Target, the DUF3876 domain-containing protein from Parabacteroides (the sequence may be one domain of it): MNKIIITSILLSYCFLFLYDCKKQTDTSSIDYICGNWISIQGRPRISILSTESGYIAIVHHITVNREKYPIIYPILQTQYGTYIQAEGRIFISYSKKDSTLFLSPGGTYIREEYK

Starting design, an antibody Fv with each chain numbered sequentially from its own first residue: VH: QVQLTESGPGLVAPSQSLSITCTVSGFSRTSHYDHWVRQPPGKGLEWLVVIVYNGRAFYNSALKSRLSISKDNSKSQVFLKMNSLQTDDTAMYYCAREAAMDYWGQGTTLTVSS VL: DIELTQSPATLSVTPGDSVSLSCRASQSISDYLHWYQQKSHESPRLLIKYASTLESGIPSRFSGSGSGTDFTLSINSVETEDFGMYFCQQVFGNTFTFGGGTKLEIK

Folding the sequences together gives this model.
Amino acid sequence: MNKIIITSILLSYCFLFLYDCKKQTDTSSIDYICGNWISIQGRPRISILSTESGYIAIVHHITVNREKYPIIYPILQTQYGTYIQAEGRIFISYSKKDSTLFLSPGGTYIREEYK
Amino acid sequence: QVQLTESGPGLVAPSQSLSITCTVSGFSRTSHYDHWVRQPPGKGLEWLVVIVYNGRAFYNSALKSRLSISKDNSKSQVFLKMNSLQTDDTAMYYCAREAAMDYWGQGTTLTVSS
Amino acid sequence: DIELTQSPATLSVTPGDSVSLSCRASQSISDYLHWYQQKSHESPRLLIKYASTLESGIPSRFSGSGSGTDFTLSINSVETEDFGMYFCQQVFGNTFTFGGGTKLEIK
Repeated sequence: MNKIIITSILLSYCFLFLYDCKKQTDTSSIDYICGNWISIQGRPRISILSTESGYIAIVHHITVNREKYPIIYPILQTQYGTYIQAEGRIFISYSKKDSTLFLSPGGTYIREEYK
Repeated sequence: QVQLTESGPGLVAPSQSLSITCTVSGFSRTSHYDHWVRQPPGKGLEWLVVIVYNGRAFYNSALKSRLSISKDNSKSQVFLKMNSLQTDDTAMYYCAREAAMDYWGQGTTLTVSS
Repeated sequence: DIELTQSPATLSVTPGDSVSLSCRASQSISDYLHWYQQKSHESPRLLIKYASTLESGIPSRFSGSGSGTDFTLSINSVETEDFGMYFCQQVFGNTFTFGGGTKLEIK
């Protein structure tokens, strides 16, 4: 095979793979989901925060005795989705149209806006 | 101790509007979910709407164009308005509180008849 | 829209029997299902929340099980006060639909 053709093909694959790898490993900002969220299904409130180490979720559990019991989880961004790393993966999607955050599992959350 | 009481017009002509009020007593916290549910005579329960404690509401999709919910936290009242009433809107109307609806009113009957 | 199918429509039993009532969802709803009892001329009463959590003040003969699409309300040793209607409700999406109900009646 011609050395130039082989080199050109390899460079094209490397460029495509580097672009795909960069896109797959790039963490885009999810600052637009930061803030306080309330469940429409009656699950605990969540707060999403940006930190120096990345994004976290605070799940504001309340015991049957009304004691506050917050638990902090990391949020991980991968090529397959953004999720809260709890006991299992809780995938996050945001609907700009509806201004809602959907957790899978977990259900629908709306911003805790002050009126 | 917690009591929910519905009040409404009882009898309304077709094409008119329903306005019913849920009054809540004995409930000390402000973070709550309020629902309206109806039950036609001899039939099952139909969920109508929820208002979340931040004021945002979610409606039964088939009825959304005719429903609105609002509340006055200072008076512990929740209001349902339903427009363009028809005879098949005849039902018992209940208010209920919390995401799992562990508090229910006694209901108020609406009859839509000419 | 998420549909709930309750079966059977009517269940006739003798006091002391143990029974199971079925609720099936048209799509997975995880554990976002509540059960209610409604006696004649009364408001509904919450029995079970989130598929399996017994509401405070409900007798322990009631239990709930299931996840996803198939849910069961069980009554161990039915008492005369248990006769009436039973409704399931899904609270998964943005709408909180009820099932059609199961009537529990004396045989």

The structures and the outcomes below are all computed, not measured, so read every effect on binding as a prediction drawn from models.

## Variant 1: heavy-chain Phe58→Leu, light-chain Tyr32→His, light-chain Val91→Tyr

Three mutations arrive together. Heavy-chain Phe58, in CDR-H2, lies against target Ile40 and Ile110, two greasy side chains. Light-chain Tyr32, in CDR-L1, covers target Gln41, Arg43 and Gly106, and its side chain hydrogen-bonds to Arg43 and to the backbone of Gly106. Light-chain Val91, in CDR-L3, uses its own backbone to hydrogen-bond to target Gln41.

The variant is much less likely to bind, by the model, so the starting design remains the best design so far. The model finds no arrangement it trusts, which leaves no new contacts to read. Leu and His both offer less aromatic surface than the residues they replace, which may contribute, but the three mutations cannot be separated here.

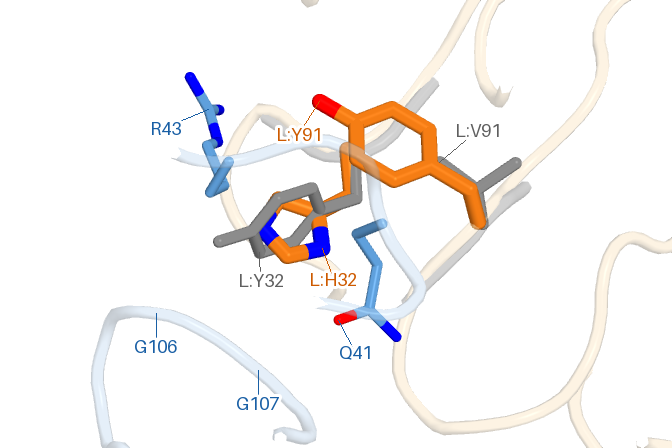
Light-chain Tyr32→His and Val91→Tyr laid onto the earlier design's pose, with the old side chains gray, the new ones orange, and target Gln41, Arg43, Gly106 and Gly107 blue. Dashes in these pictures mark polar contacts in a single prediction; the discussion ignores those that don't recur across predictions.

## Variant 2: light-chain Tyr32→Lys

This mutation returns to light-chain Tyr32 alone, again starting from the original design. The tyrosine's ring rests on target Gln41, Arg43 and Gly106, and it hydrogen-bonds to Arg43 and the Gly106 backbone.

Predicted affinity decreases, and the mutation is not kept. Lys32 now sits near target Arg43, placing two positive charges close together, and repulsion between them is the likely problem. Other contacts go too: heavy-chain Phe58 no longer packs on Ile40, light-chain Tyr50 no longer packs on Arg43, and light-chain Asn94 loses its hydrogen bond to Thr108.

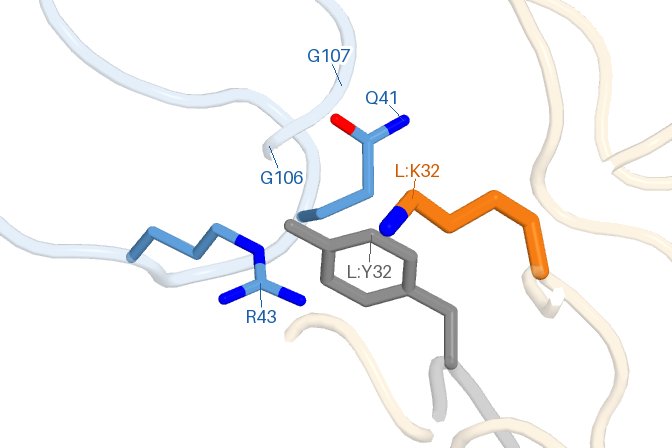
Light-chain Tyr32→Lys beside target Gln41, Arg43, Gly106 and Gly107.

## Variant 3: heavy-chain Tyr33→His

Heavy-chain Tyr33 is in CDR-H1. Its side chain hydrogen-bonds to the backbone of target Ser39 and packs against Ser39, Ile40 and Gly42. Histidine is also a ring that can hydrogen-bond, but it is smaller and more polar.

How much does that difference matter? By the model, a great deal: predicted affinity is far lower, and Tyr33 stays in the best design so far. No reliable pose emerges, so the fate of each contact is unknown. A plausible reading is that the smaller ring covers too little of this surface.

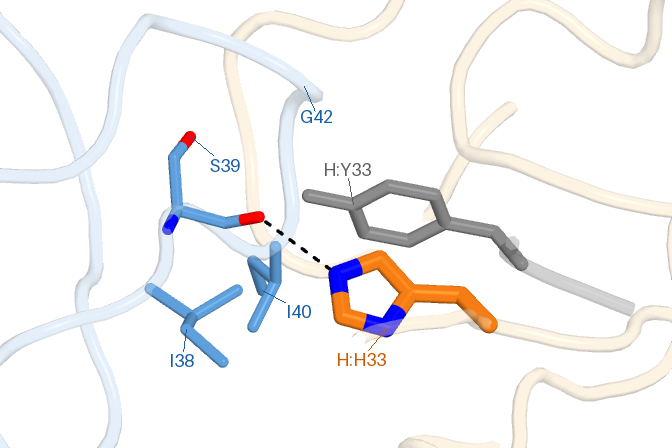
Heavy-chain Tyr33→His beside target Ile38, Ser39, Ile40 and Gly42.

## Variant 4: heavy-chain Asn54→Trp, light-chain Tyr32→Gln

Heavy-chain Asn54, in CDR-H2, packs on target Ile38, and its side chain hydrogen-bonds to the backbone of Arg111. Light-chain Tyr32 has the contacts described above, with Gln41, Arg43 and Gly106. One mutation adds a large aromatic side chain; the other removes one.

The pair is less likely to bind, by the model, and the best design so far does not change. Trp54 keeps Ile38 and gains Glu112 and Glu113, including a hydrogen bond to Glu113, but the bond to the Arg111 backbone is gone. Gln32 makes only faint contact with the residues Tyr32 covered. Heavy-chain Arg56 also loses its hydrogen bond to the Ser99 backbone. New contacts evidently do not guarantee a better prediction, though the share of each mutation is unclear.

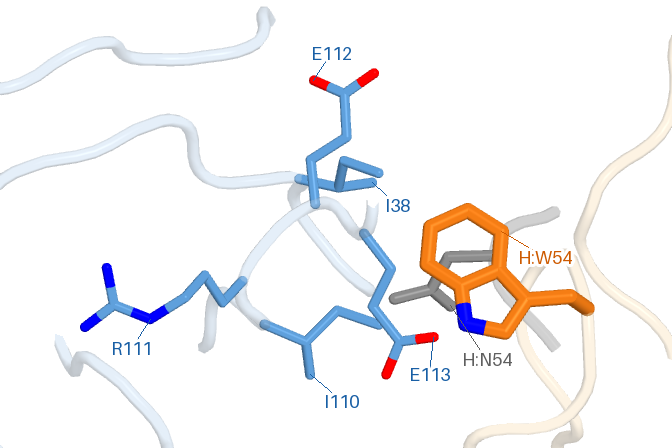
Heavy-chain Asn54→Trp beside target Ile38, Ile110, Arg111, Glu112 and Glu113.

## Variant 5: heavy-chain Arg56→Lys, light-chain Tyr32→Lys, light-chain Tyr50→Leu

Heavy-chain Arg56, in CDR-H2, hydrogen-bonds through its side chain to the backbones of target Asp98 and Ser99 and packs on Ile110. Light-chain Tyr50, in CDR-L2, hydrogen-bonds to the Gln41 backbone and packs on Arg43. Light-chain Tyr32 is again changed to lysine.

Predicted affinity drops sharply, and none of the three mutations is carried forward. The model offers no dependable pose. Light-chain Lys32 was already unfavorable by itself in the predictions, probably because of target Arg43; what the other two add cannot be told from this result.

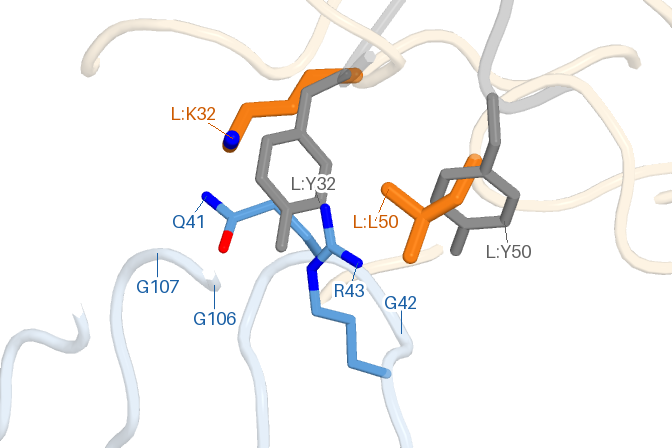
Light-chain Tyr32→Lys and Tyr50→Leu beside target Gln41, Gly42, Arg43, Gly106 and Gly107.

## Variant 6: heavy-chain Tyr53→Asp, light-chain Tyr50→Phe

Heavy-chain Tyr53, in CDR-H2, packs on target Ile38. Light-chain Tyr50 hydrogen-bonds to the Gln41 backbone and packs on Arg43. Phenylalanine keeps the ring of Tyr50 but drops its hydroxyl, while aspartate replaces a ring with a small negative charge.

By the model, this variant is less likely to bind than the best design so far, which stands. Asp53 has no lasting contact with the target, and Phe50 still packs on Arg43 but without the hydrogen bond to Gln41. Each mutation therefore costs a contact, and either loss, or both, could explain the prediction.

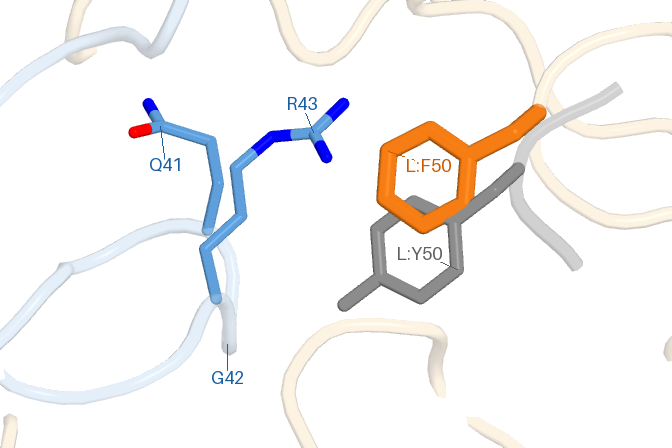
Light-chain Tyr50→Phe beside target Gln41, Gly42 and Arg43.

## Variant 7: heavy-chain Tyr53→Trp, heavy-chain Arg56→Glu

Both mutations fall in CDR-H2. Tyr53 packs on target Ile38, and tryptophan would keep an aromatic side chain there. Arg56 hydrogen-bonds to the backbones of Asp98 and Ser99 and packs on Ile110; glutamate reverses its charge.

Predicted affinity is much lower, so both original residues remain. There is no trustworthy pose to inspect. The charge reversal places a negative side chain near target Asp98, a likely source of repulsion, but Trp53 was not tested separately.

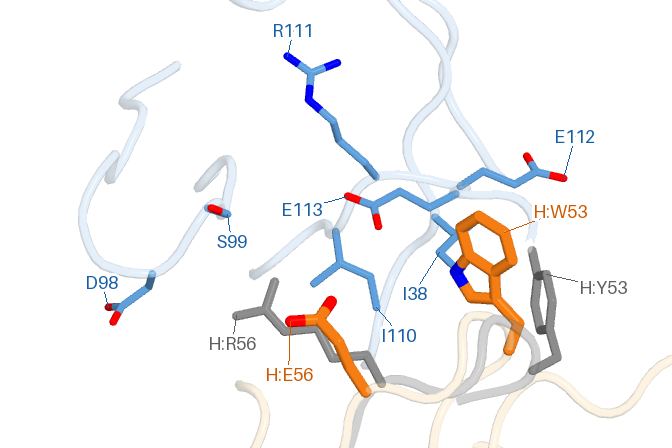
Heavy-chain Tyr53→Trp and Arg56→Glu laid onto the earlier design's pose, beside target Ile38, Asp98, Ser99, Ile110, Arg111, Glu112 and Glu113.

## Variant 8: light-chain Tyr32→Phe, light-chain Phe92→Gly, light-chain Asn94→Thr

Light-chain Tyr32 brings ring packing plus hydrogen bonds to target Arg43 and the Gly106 backbone; phenylalanine can keep only the packing. Phe92, in CDR-L3, packs on target Phe102, and glycine removes its side chain entirely. Asn94, also in CDR-L3, packs on Ile40 and hydrogen-bonds to Thr108.

Predicted affinity increases, and all three mutations pass into the new best design so far. Phe32 packs on Gln41, Arg43 and Gly106 and now reaches Gly107. Gly92 has only slight contact with Gln41, and Thr94 keeps Ile40 without the bond to Thr108. On paper, more contacts vanish than appear, so the listed interactions do not explain the gain, nor do they show which mutation drives it.

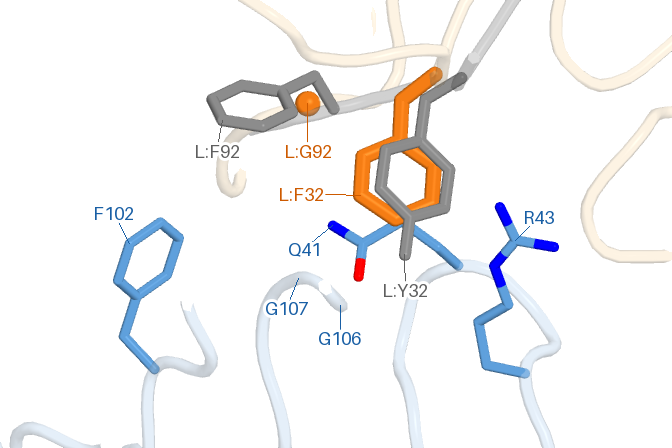
Light-chain Tyr32→Phe and Phe92→Gly beside target Gln41, Arg43, Phe102, Gly106 and Gly107.

## Variant 9: heavy-chain Tyr53→Leu, light-chain Asp31→Gly, light-chain Phe32→Ile

Heavy-chain Tyr53 packs on target Ile38. Light-chain Asp31, in CDR-L1, forms a salt bridge with Arg43. Its neighbor Phe32 packs on Gln41, Arg43, Gly106 and Gly107. Leucine and isoleucine are greasy but not aromatic, and glycine has no side chain with which to pair with Arg43.

This variant is far less likely to bind, by the model; the best design so far is unchanged. The pose is too uncertain to give contacts. Losing the negative charge opposite Arg43 is one probable cost, but the three mutations are not isolated.

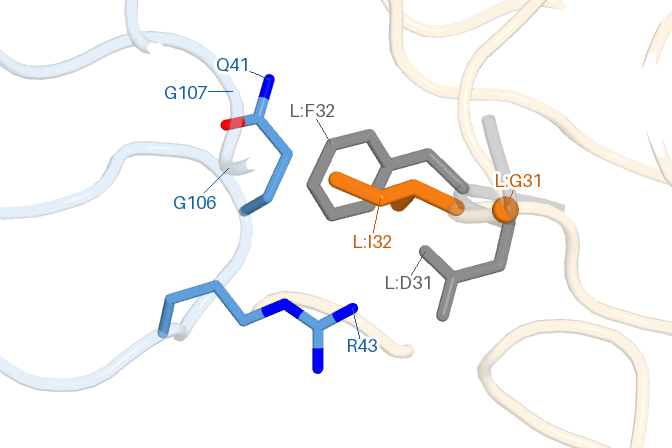
Light-chain Asp31→Gly and Phe32→Ile laid onto the earlier design's pose, beside target Gln41, Arg43, Gly106 and Gly107.

## Variant 10: heavy-chain Asn54→Ile, heavy-chain Arg56→Lys, light-chain Tyr50→Ser

In the current best, heavy-chain Asn54 packs on target Ile38 and Tyr114 and hydrogen-bonds to the Arg111 backbone. Heavy-chain Arg56 hydrogen-bonds to the Asp98 and Ser99 backbones and packs on Ile110 and Tyr114. Light-chain Tyr50 hydrogen-bonds to the Gln41 backbone and packs on Arg43.

A large fall in predicted affinity follows, and the mutations are dropped. Ile54 packs on Ile38 and Ile110 but no longer bonds to Arg111. Lys56 keeps the Asp98 bond and Ile110 packing, yet loses Ser99 and Tyr114. Ser50 makes no steady contact. The likely reason is the combined loss of polar and packing contacts, with no single culprit identified.

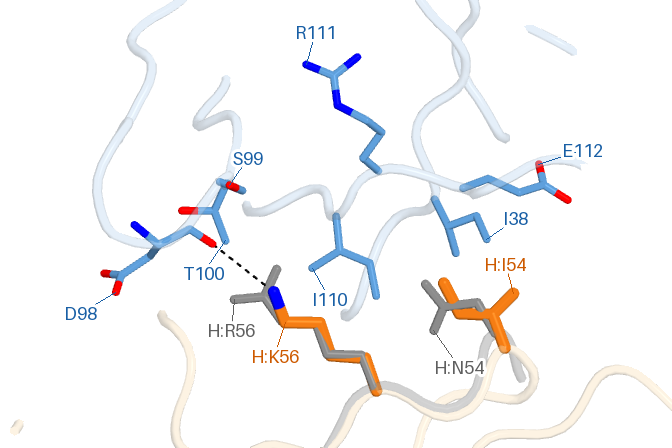
Heavy-chain Asn54→Ile and Arg56→Lys beside target Ile38, Asp98, Ser99, Thr100, Ile110, Arg111 and Glu112.

## Variant 11: heavy-chain Tyr33→Leu, heavy-chain Val52→Ile

Heavy-chain Tyr33 hydrogen-bonds to the Ser39 backbone and packs on Ser39, Ile40 and Gly42. Heavy-chain Val52, in CDR-H2, packs on target Ile110. Leucine gives up the ring and hydroxyl of Tyr33, whereas isoleucine is only slightly larger than valine.

By the model, binding becomes much less likely, and the pair is not kept. No confident arrangement is available. Leucine's side chain cannot hydrogen-bond to Ser39, which probably hurts, although the effect of Ile52 remains unknown.

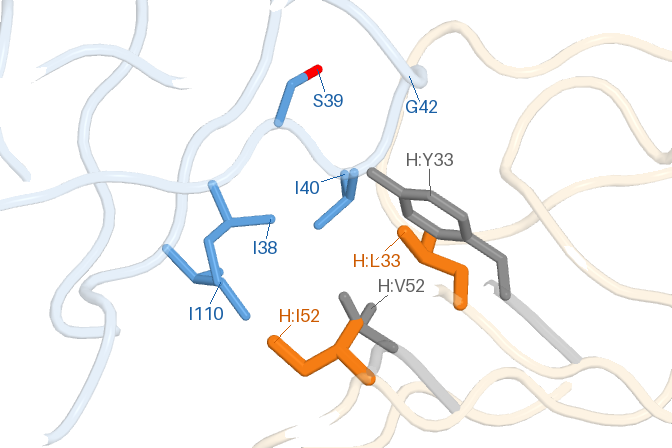
Heavy-chain Tyr33→Leu and Val52→Ile beside target Ile38, Ser39, Ile40, Gly42 and Ile110.

## Variant 12: light-chain Val91→Ile

Light-chain Val91 hydrogen-bonds to target Gln41 through its backbone and packs on the same residue. Isoleucine leaves the backbone in place and slightly enlarges the greasy side chain.

Predicted affinity is higher, and Ile91 joins the best design so far. Its contacts are the same in kind: the backbone hydrogen bond to Gln41 and packing on Gln41. The small addition of nonpolar surface may account for the improvement, but the contact list itself shows no difference.

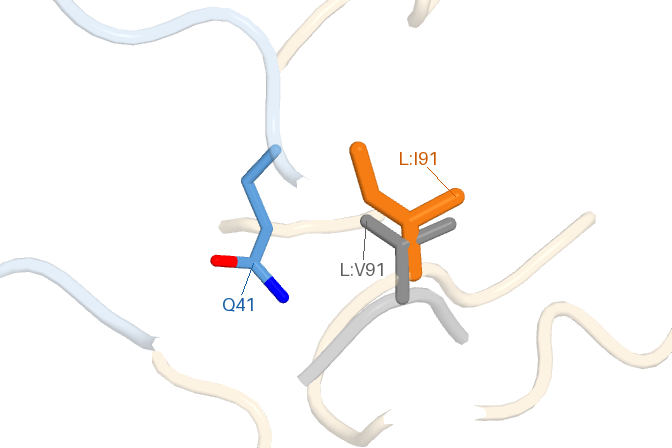
Light-chain Val91→Ile beside target Gln41.

## Variant 13: heavy-chain Tyr33→Glu, heavy-chain Phe58→Tyr

Heavy-chain Tyr33 still holds the Ser39 backbone and packs on Ser39, Ile40 and Gly42. Heavy-chain Phe58 still packs on Ile40 and Ile110. Glutamate introduces a negative charge; tyrosine adds a hydroxyl to the Phe58 ring.

The predicted affinity decreases greatly, leaving the best design so far as it was. The model gives no reliable pose. A charged Glu33 near Ile40 is poorly matched to a nonpolar surface, which may be part of the cause, but Tyr58 cannot be judged separately.

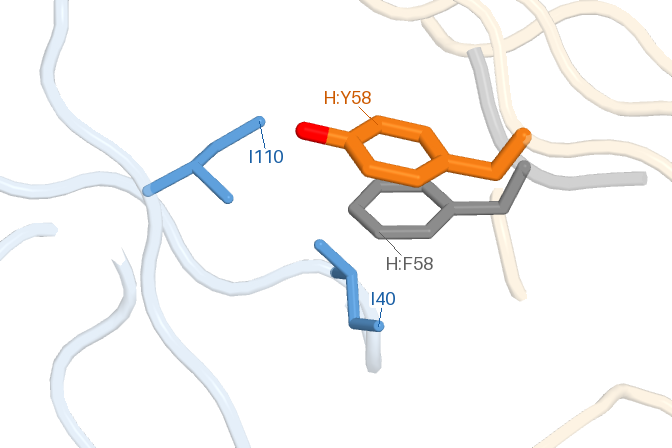
Heavy-chain Phe58→Tyr laid onto the earlier design's pose, beside target Ile40 and Ile110.

## Variant 14: heavy-chain Phe58→Trp

Here heavy-chain Phe58 changes alone. It packs on target Ile40 and Ile110, and tryptophan is a larger aromatic residue that could touch the same pair.

It does touch them, yet the variant is far less likely to bind, by the model, and Phe58 is retained. Heavy-chain Tyr53 even gains a hydrogen bond to target Glu112. The contacts do not explain such a large drop; tryptophan's extra bulk may fit poorly here.

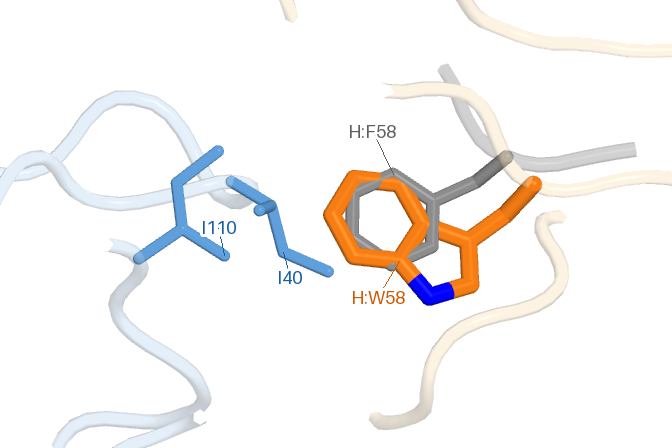
Heavy-chain Phe58→Trp beside target Ile40 and Ile110.

## Variant 15: heavy-chain Gly55→Ser

Heavy-chain Gly55 has no steady contact of its own, but it sits in CDR-H2 between Asn54 and Arg56, which do. Serine adds a small polar side chain.

Predicted affinity is lower, so the glycine stays. Ser55 packs on target Glu113, and neighbors shift: Tyr33 bonds to the Gly42 backbone, Val52 packs on Ile40, and Tyr53 packs on Arg45. In exchange, Val52 and Asn54 leave Ile38, and Asn54 loses its bond to the Arg111 backbone. Those losses probably outweigh the gains.

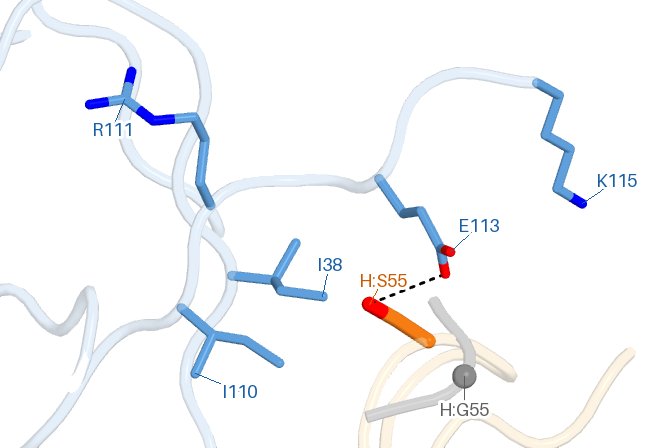
Heavy-chain Gly55→Ser beside target Ile38, Ile110, Arg111, Glu113 and Lys115.

## Variant 16: heavy-chain Ser31→Asp, heavy-chain Asp102→Glu

Heavy-chain Ser31 is in CDR-H1 and Asp102 in CDR-H3. Neither has a steady contact with the target. The first mutation adds a negative charge; the second keeps the charge on a longer side chain.

The pair is more likely to bind, by the model, and both mutations enter the new best design so far. Neither Asp31 nor Glu102 gains a steady target contact, so the interface does not explain the increase, and the two effects cannot be divided.

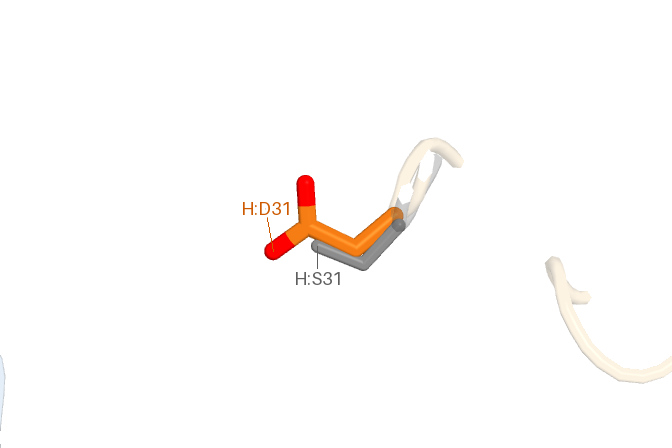
Heavy-chain Ser31→Asp, with no target residue close enough to be drawn.

## Variant 17: light-chain Phe32→Tyr

This mutation restores the original light-chain residue within the current best. Phe32 packs on target Gln41, Arg43, Gly106 and Gly107; tyrosine adds back a hydroxyl.

Predicted affinity is essentially unchanged, and Phe32 stays. Tyr32 recovers hydrogen bonds to Arg43 and the Gly106 backbone but no longer packs on Gly107. These changes may roughly cancel. The result also hints that the gain in variant 8 owes little to Phe32 itself, although the surrounding design has since changed.

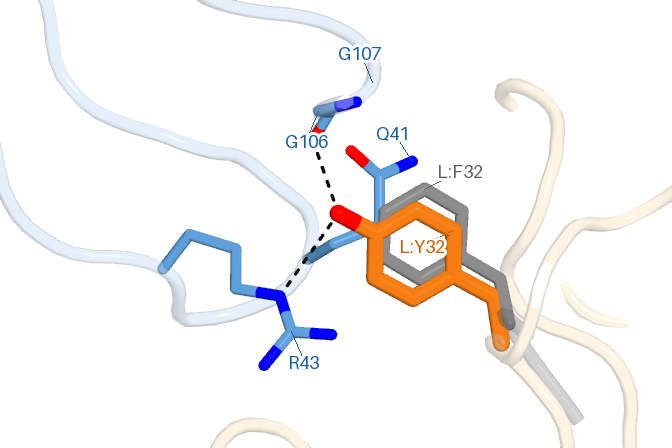
Light-chain Phe32→Tyr beside target Gln41, Arg43, Gly106 and Gly107.

## The final design

The best design overall comes from variant 16. It carries heavy-chain Asp31 and Glu102 with light-chain Phe32, Ile91, Gly92 and Thr94, and its predicted affinity is far higher than that of the starting design.

Final design, heavy chain and light chain: VH: QVQLTESGPGLVAPSQSLSITCTVSGFSRTDHYDHWVRQPPGKGLEWLVVIVYNGRAFYNSALKSRLSISKDNSKSQVFLKMNSLQTDDTAMYYCAREAAMEYWGQGTTLTVSS VL: DIELTQSPATLSVTPGDSVSLSCRASQSISDFLHWYQQKSHESPRLLIKYASTLESGIPSRFSGSGSGTDFTLSINSVETEDFGMYFCQQIGGTTFTFGGGTKLEIK

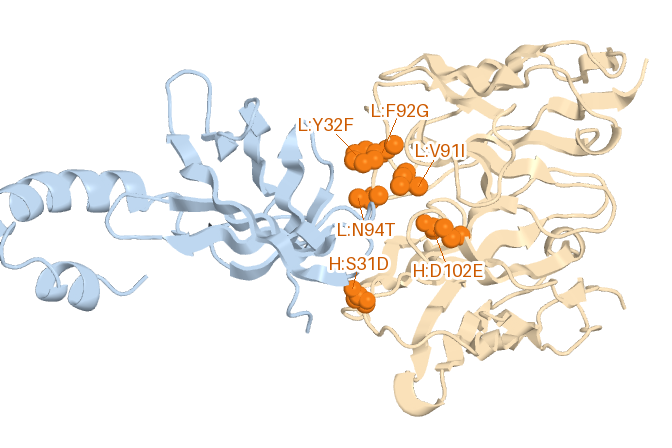
The whole final complex, with the target pale blue, the binder pale orange, and the side chains that differ from the start shown as orange spheres.

## What this target wants from a binder

The predictions favor an aromatic, nonpolar heavy-chain surface over target Ile38, Ile40 and Ile110. Tyr33 is best left alone: histidine fails badly in the model by itself, and leucine and glutamate do so in combinations. Phe58 also looks finely matched, since tryptophan alone is strongly unfavorable. Tyr53 packs on Ile38, and no replacement tried there helps, though each came with other mutations.

Around that patch, the predictions favor side chains that hydrogen-bond to the target's backbone. Asn54 reaches Arg111 and Arg56 reaches Asp98 and Ser99; variants replacing them all do worse, but never in isolation. Gly55 should remain small, because even serine disturbs its neighbors.

On the light chain, target Arg43 favors a flat aromatic residue at position 32, either Phe or Tyr, and argues against lysine. Asp31 supplies a fitting opposite charge, and Tyr50 combines packing with a hydrogen bond, though neither was tested alone. Position 91 favors a modest nonpolar side chain, with isoleucine ahead of valine.

Finally, contact lists have limits. Some predicted gains come with fewer contacts or none, so it pays to test mutations singly before assigning a cause.